# Reading a nanobody interface on a tail assembly chaperone

A phenylalanine sits on one helix of the target, a tail assembly chaperone from Pediococcus pentosaceus, in a site that also offers methionines, small side chains and a second helix rich in lysines. The binder is a nanobody of 118 residues.

The target sequence, which may be one domain of the protein: MKITIAGKEQELNFDMGFVHEINEKWNIDRNGMKMNMGAAHVFSAMEMGDIERLADIVYLSTYDNSPRCSHKDVIDYVGHLKIDEMEEFFDQVTKEINDSAPVKFAVKKMEKAAKEAQRKTKKTK

The starting nanobody: EVQLVESGGGLVQPGGSLRLSCTASGMVFLFLEIGWYRQAPGNQRELAATIDILDEEKYADSVKGRFTISRDKNTVYLQMNSLKPEDTAVYYCHLLLLDEVARLGQYWGQGTQVTVSS

Computed backbone of the complex, before any changes:
């Protein structure tokens, strides 16, 4: 989807590059292993209606634009939406994310990794 | 702490219907999977139906086409149609959570009795 932020046309891209961006922002170190949590934060924000995290997600989805808006520009854009516009925008972003095969694959991998990490912890005791 | 509140069980005749509900209360970062397991007398607890974060549904073969799982935020529903005596069991709500540090939490409801009998 395309939107204008701070006078710049921005394309929100929910592809493999987006998956990379969300995992660079949201990950944890567990026993020396990086566990990617990007998909978890994206879906948590969608379930909770977390507008602050929504702004972060929108900014990360603009990673491939030239020129690219700033993170502050995205915060200002989202923060000045009227309630009806905010609901419509959140619904559109949610639909794009739910239609993204790379994001859905990342969700499946995250679930599998979390289950494997918990199973290994129980066996080492 | 997360708690599960179940409702909707009871006694019903063969061919009848029941609708189970389960509501999770407490602070939740992310629901990974929520659903229902069942345990008949003398048997091990077995999957009946689950729904995951992508709304993908999973059913035991014995209930496919008769049971339908659905979710509305923190509440999960199991619509049970064309009930058979073999469906008689205690039904347990099961919740699989992921926290912000990638730890998996499992939670079980207290169980609700479903009895299918003439």
């Amino acid at each position: 989807m395309k939107i204008t932020i701070a006078g710049k046309e921005q394309e929100l891209n929910f592809d493999m590059g987006f998956v990379h961006e969300i995992n660079e922002k949201w990950n944890i170190d567990r026993n020396g292993m990086k566990m990617n949590m990007g998909a978890a934060h994206v879906f948590s924000a969608m379930e909770m209606g977390d507008i602050e995290r929504l702004a972060d997600i929108v900014y990360l989805s603009t990673y491939d634009n030239s020129p690219r808006c700033s993170h502050k520009d995205v915060i200002d854009y989202v923060g000045h939406l009227k309630i009806d516009e905010m609901e419509e925008f959140f619904d559109q972003v949610t639909k794009e994310i739910n239609d993204s095969a790379p994001v859905k694959f990342a969700v499946k991998k995250m679930e599998k990794a979390a289950k494997e990490a918990q199973r290994k912890t129980k066996k080492t005791k | 702490e997360v708690q599960l509140v179940e409702s909707g069980g009871g006694l019903v005749q063969p061919g009848g219907s029941l609708r189970l509900s389960c509501t999770a209360s407490g602070m939740v970062f992310l629901f990974l999977e929520i659903g229902w397991y069942r345990q008949a007398p003398g048997n091990q607890r077995e999957l009946a139906a689950t729904i995951d974060i992508l709304d993908e549904e999973k059913y035991a073969d014995s209930v496919k086409g008769r049971f339908t799982i659905s979710r509305d935020k923190n509440t999960v529903y199991l619509q049970m149609n064309s009930l058979k005596p073999e469906d008689t069991a205690v039904y347990y709500c099961h919740l699989l959570l992921l926290d912000e540090v990638a730890r998996l939490g499992q939670y079980w409801g207290q169980g609700t009795q479903v009895t299918v009998s003439s």

Every structure and binding effect here is computed, and none is measured. Residues are numbered sequentially along each chain, with no antibody numbering scheme. Each step changes the current lead, the best design so far, in one or more of its three binding loops, CDR1 to CDR3.

## Step 1: F29L

The binder's Phe29, in CDR1, rests against the target's Ala40, His41 and Ser44, and its backbone hydrogen-bonds to Ser44. Where does the F29L variant land relative to the current lead?

Below it, in predicted binding. Leucine only grazes Ser44, the hydrogen bond disappears, and several CDR3 contacts go too. A broad ring probably covers this stretch of helix better than a smaller, branched side chain. Phe29 stays.

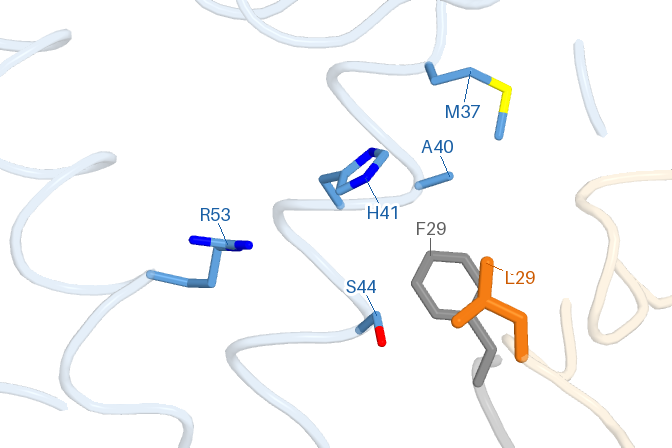
F29L near the target's Ala40, His41 and Ser44, with the old side chain in gray, the new one in orange and target residues in blue. Throughout, dashed lines are the polar contacts of just the one model drawn; the text counts only contacts that most of the models share.

## Step 2: V101E and L104I

In the binder's CDR3, Val101 makes a backbone hydrogen bond to the target's Arg30. Leu104 lies against the target's Lys115 and Gln118 and bonds to the latter through its backbone. How would V101E with L104I change engagement with the target?

The prediction is that it strengthens engagement. Glu101 keeps the bond to Arg30, though neighboring Ala102 loses its own. Ile104 shifts onto the target's Ala114, and the binder's Gln106 now hydrogen-bonds to Gln118. An acid may suit the positive surroundings of Arg30, but no salt bridge appears, and neither replacement can be credited alone. Both enter the current lead.

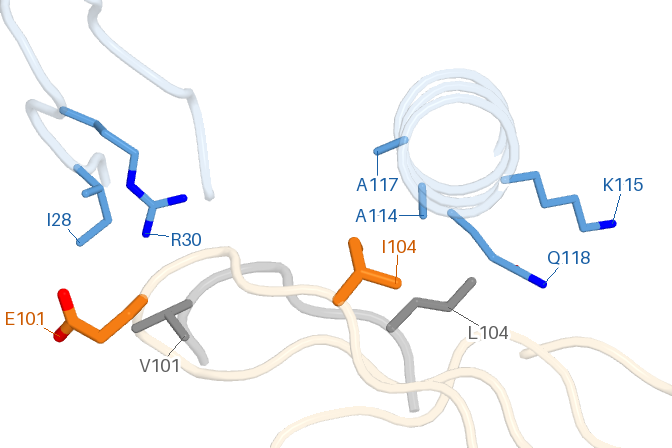
V101E and L104I with the target's Arg30, Ala114, Lys115 and Gln118.

## Step 3: R103W

The binder's Arg103, in CDR3, sits close to the target's Arg30, positive beside positive. With R103W, does predicted binding drop?

No, it holds steady. Tryptophan removes the like-charge pairing and leans on Arg30, which sounds favorable, yet brings no clear gain. Perhaps water already softens the repulsion. The current lead keeps Arg103.

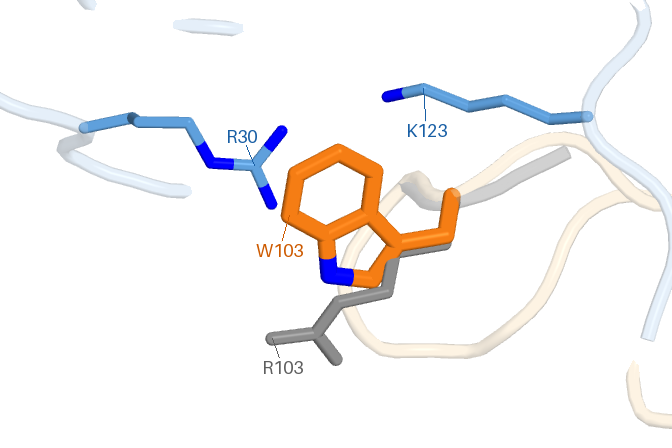
R103W beside the target's Arg30 and Lys123.

## Step 4: F29I and D52I

The binder's Phe29 covers the target's Ala40, His41 and Ser44, while Asp52, in CDR2, touches the target's similarly charged Glu111. Is F29I with D52I worth pursuing for binding?

No, it is predicted to bind far worse. Ile29 merely brushes the target's Ser44 and Met48, and Ile52 finds no steady partner. Losing the ring probably hurts as it did with F29L, but the share due to D52I is unknown. Neither is kept.

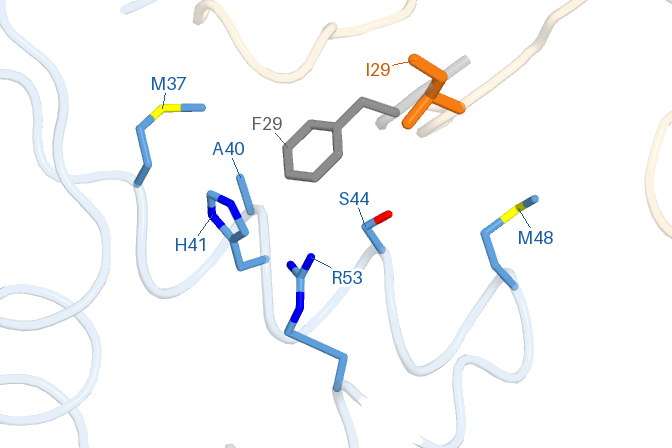
F29I near the target's Ala40, His41, Ser44 and Met48.

## Step 5: L30D and L32V

Two CDR1 leucines of the binder meet different helices: Leu30 touches the target's Ala40, Phe43 and Ser44, and Leu32 touches Met110. Does L30D with L32V make a better binder, a worse one or an equivalent?

A much worse one, by prediction. The model cannot place this nanobody reliably, so there are no new contacts to read. Pressing a charged aspartate against a largely nonpolar patch is a plausible cost, though the shorter Val32 may contribute. Both leucines stay.

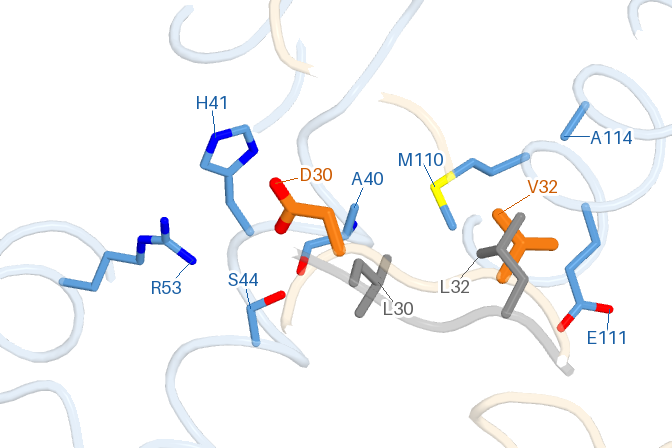
L30D and L32V with the target's Ala40, Ser44, Met110 and Ala114.

## Step 6: F29Y and F31M

The binder's Phe29 lies over the target's Ala40, His41 and Ser44, whereas Phe31, also in CDR1, has no steady target contact. Does F29Y with F31M send binding up, down or leave it flat?

Down, in the computation. Tyr29 keeps Ala40 and Ser44 and hydrogen-bonds to the backbone of His41, while Met31 still finds no partner. These contacts do not explain the decline. The hydroxyl may be costly to strip of water, or Phe31 may support the loop. The pair is dropped.

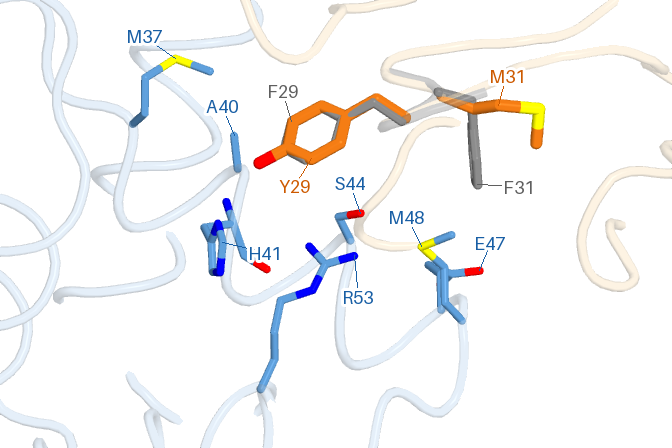
F29Y and F31M near the target's Ala40, His41 and Ser44.

## Step 7: E100I

The binder's Glu100, in CDR3, makes only glancing contact with the target's Ile28 and Met37. Where does E100I land against the current lead?

On par, in predicted binding. Isoleucine settles against the target's His41, but the added contact brings no clear benefit, suggesting a peripheral position. Glu100 remains.

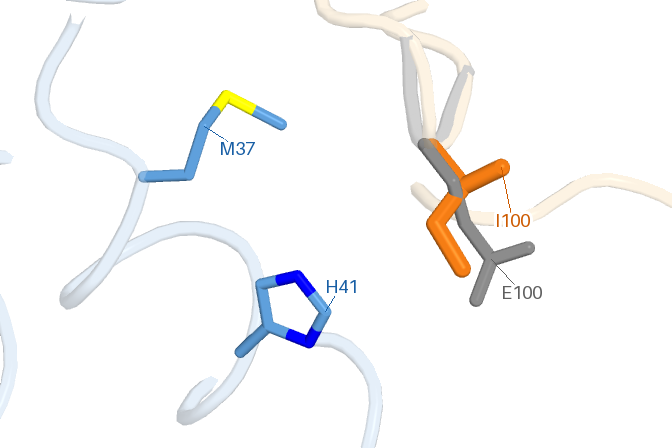
E100I with the target's Met37 and His41.

## Step 8: L96K

The binder's Leu96, in CDR3, rests on the target's Lys115. How would L96K change engagement?

It leaves modelled engagement about unchanged. Lys96 forms a salt bridge with the target's Glu111 but also brings its charge near Lys115, and the binder's Glu33 loses its salt bridge to that lysine. Gains and losses probably cancel on this mixed-charge helix. Leu96 stays.

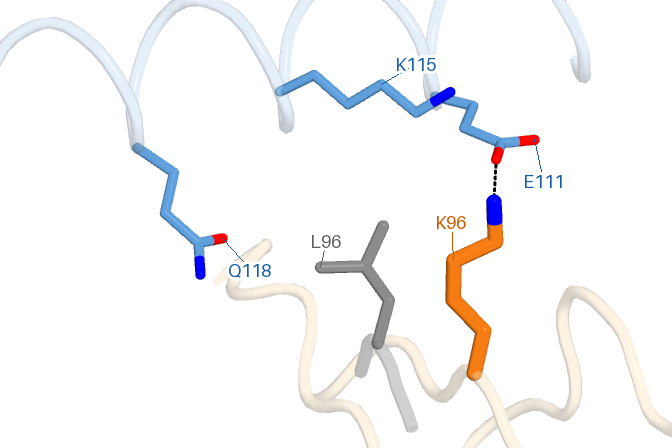
L96K among the target's Glu111, Lys115 and Gln118.

## Step 9: L32I and E33D

In the binder's CDR1, Leu32 touches the target's Met110 and Glu33 forms a salt bridge with Lys115. Does predicted binding drop under L32I with E33D?

No, it stays about level. Ile32 moves onto the target's Glu111 and Ala114, and the shorter Asp33 still reaches Lys115. Preserving one nonpolar and one acidic side chain seems sufficient here. The current lead is unchanged.

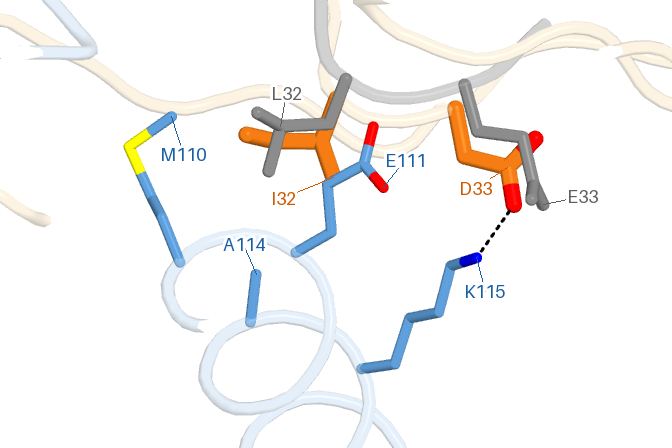
L32I and E33D beside the target's Met110, Glu111, Ala114 and Lys115.

## Step 10: E33Y and R103K

The binder's Glu33 pairs with the target's Lys115, and its Arg103 sits near the target's Arg30. Is E33Y with R103K worth pursuing?

No, predicted binding is far worse. Tyr33 lies against Lys115 but cannot form the salt bridge, and Lys103 hardly reaches Arg30. The lost charge pair is a likely cause, although this step cannot separate the two replacements. Neither is carried forward.

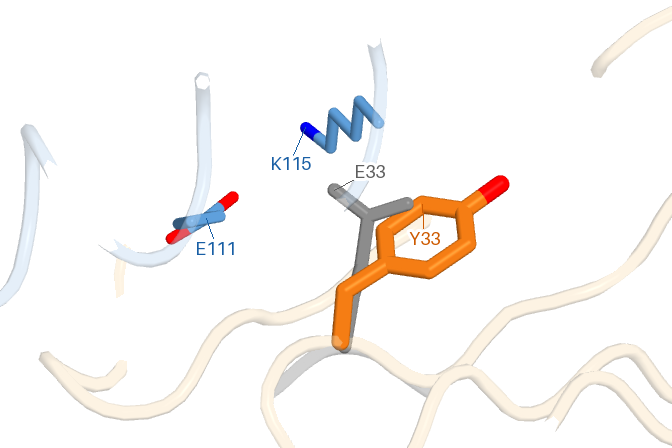
E33Y near the target's Glu111 and Lys115.

## Step 11: E33Y

Now only the binder's Glu33, the salt-bridge partner of the target's Lys115, is replaced. Is E33Y alone better, worse or equivalent?

Worse, according to the model. Tyrosine again touches Lys115, and that contact apparently cannot substitute for an opposite charge. The decline is smaller than in the previous step, so R103K seems to add a cost in that pairing, one the contacts do not explain. Glu33 stays.

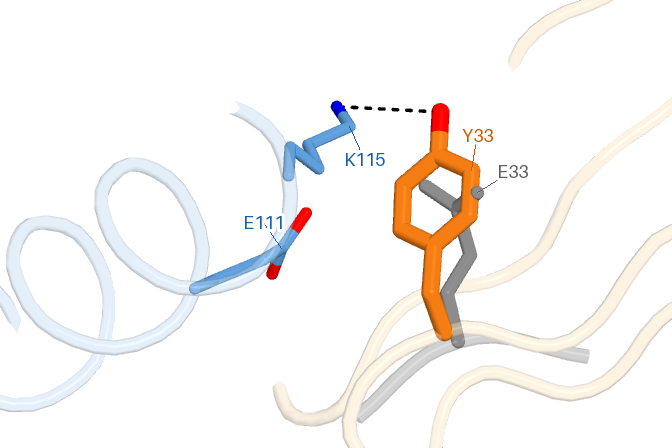
E33Y alone, with the target's Glu111 and Lys115.

## Step 12: L30V and L96F

The binder's Leu30 touches the target's Ala40, Phe43 and Ser44, and its Leu96 touches Lys115. Up, down or flat: what does L30V with L96F do to binding?

The prediction is flat. Val30 retains only Ala40, while Phe96 spreads across the target's Ala114, Lys115 and Gln118. One may offset the other, or both may matter little. Comparison with the L30D variant hints that staying nonpolar counts for more than size at position 30. Neither replacement is adopted.

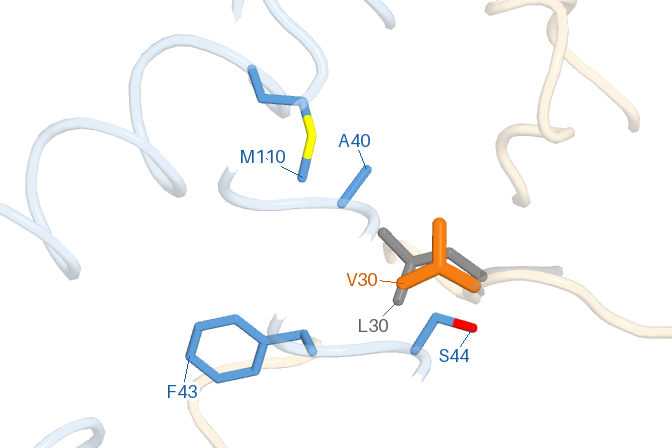
L30V near the target's Ala40, Phe43 and Ser44.

## Step 13: F29Y and L96I

The binder's Phe29 sits on the target's Ala40, His41 and Ser44, and its Leu96 on Lys115. Where does F29Y with L96I land?

Below the current lead, in predicted binding. Tyr29 again bonds to the His41 backbone, and Ile96 only skims the target's Ala114 and Gln118. Both tyrosine variants decline, which casts suspicion on the hydroxyl, but each carries a second replacement. The current lead stands.

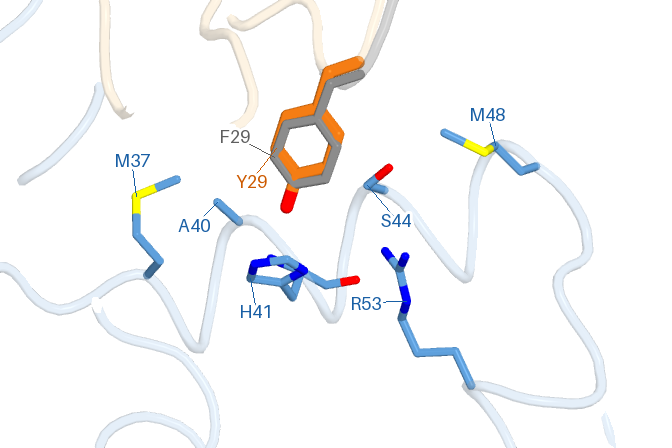
F29Y beside the target's Ala40, His41 and Ser44.

## Step 14: L32N and A102L

The binder's Leu32 touches the target's Met110, and Ala102, in CDR3, nestles against the target's Met35 and Met37. How would L32N with A102L change engagement?

It weakens predicted engagement sharply, and no trustworthy arrangement of the complex emerges. Asparagine may be too polar beside Met110, or leucine too bulky for the space by the other two methionines. The causes cannot be separated, and both replacements are discarded.

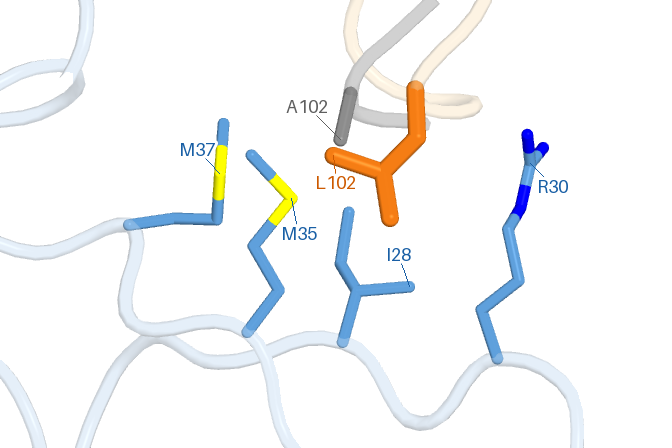
A102L with the target's Arg30, Met35 and Met37.

## Step 15: I53V

The binder's Ile53, in CDR2, touches the target's Phe43 and Glu47. Does predicted binding drop with I53V?

No, it climbs. Valine keeps Phe43 and exchanges the charged Glu47 for the nonpolar Val107. The binder's Asp52 also gains a salt bridge with the target's Lys108. Removing one carbon may let the loop seat more closely between the helices. I53V joins the current lead.

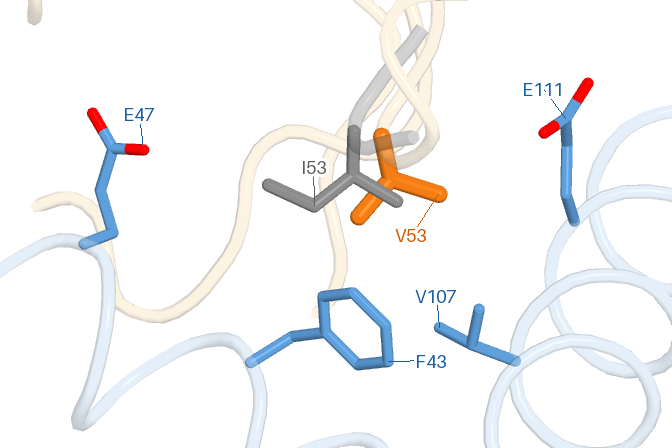
I53V among the target's Phe43, Glu47, Val107 and Glu111.

## Step 16: L98I

The binder's Leu98, in CDR3, rests on the target's Met37. Is L98I worth pursuing?

Not for binding, which is predicted to be about the same. Isoleucine keeps Met37 and adds the target's Met110, so either branching pattern seems to suit these flexible side chains. Leu98 is retained.

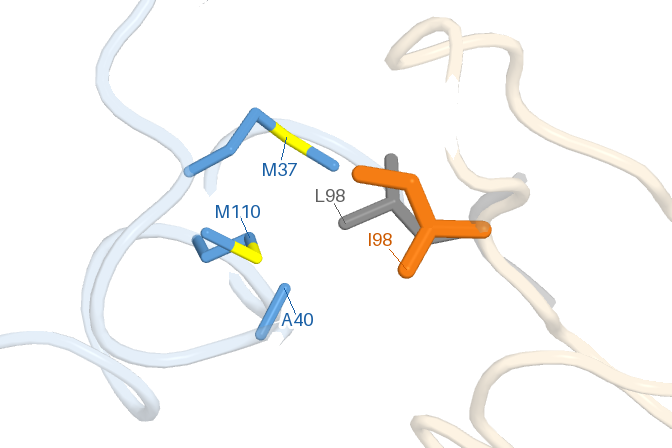
L98I near the target's Met37, Ala40 and Met110.

## What this target wants from a binder

The best design overall carries I53V, V101E and L104I. It is predicted to bind better than the starting nanobody, with a confidently modelled interface.

Its sequence: EVQLVESGGGLVQPGGSLRLSCTASGMVFLFLEIGWYRQAPGNQRELAATIDVLDEEKYADSVKGRFTISRDKNTVYLQMNSLKPEDTAVYYCHLLLLDEEARIGQYWGQGTQVTVSS

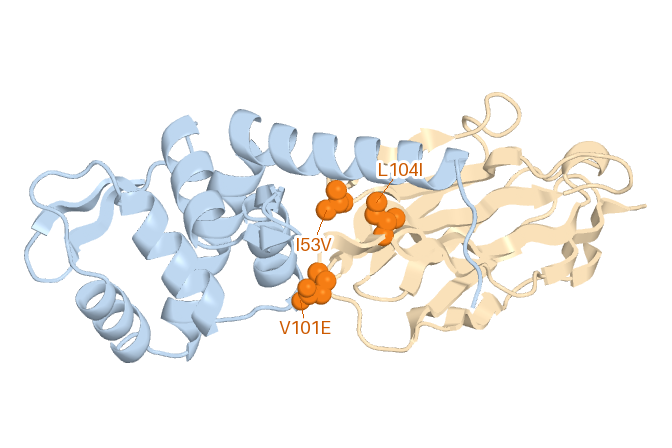
The whole final complex, with the target in pale blue, the binder in pale orange and the side chains that differ from the start as orange spheres.

The predictions favor a nonpolar center around the target's Phe43. On the binder, that means phenylalanine at 29 over Ala40, His41 and Ser44, nonpolar side chains at 30 and 32, and a compact valine at 53 reaching Phe43 and Val107. The binder's Leu54 also packs here, though it is never varied.

Around that center, they favor an acid at binder position 33 for the target's Lys115. The binder's Asp52 and Glu56 pair with Lys108, and its framework Arg71 with Glu47, although none of these is tested alone. In CDR3, Glu101 and Ile104 are favored as a pair, Leu98 and Ala102 meet the target's methionines, and positions 96, 98, 100 and 103 each accept a replacement without clear gain.

The predictions argue against giving up the ring at 29 or putting tyrosine at 33. Less certainly, because the evidence comes from paired replacements, they disfavor tyrosine at 29, polar or charged residues at 30 and 32, and bulk at 102. An added contact is not enough to improve predicted binding, so each should be weighed against what it displaces.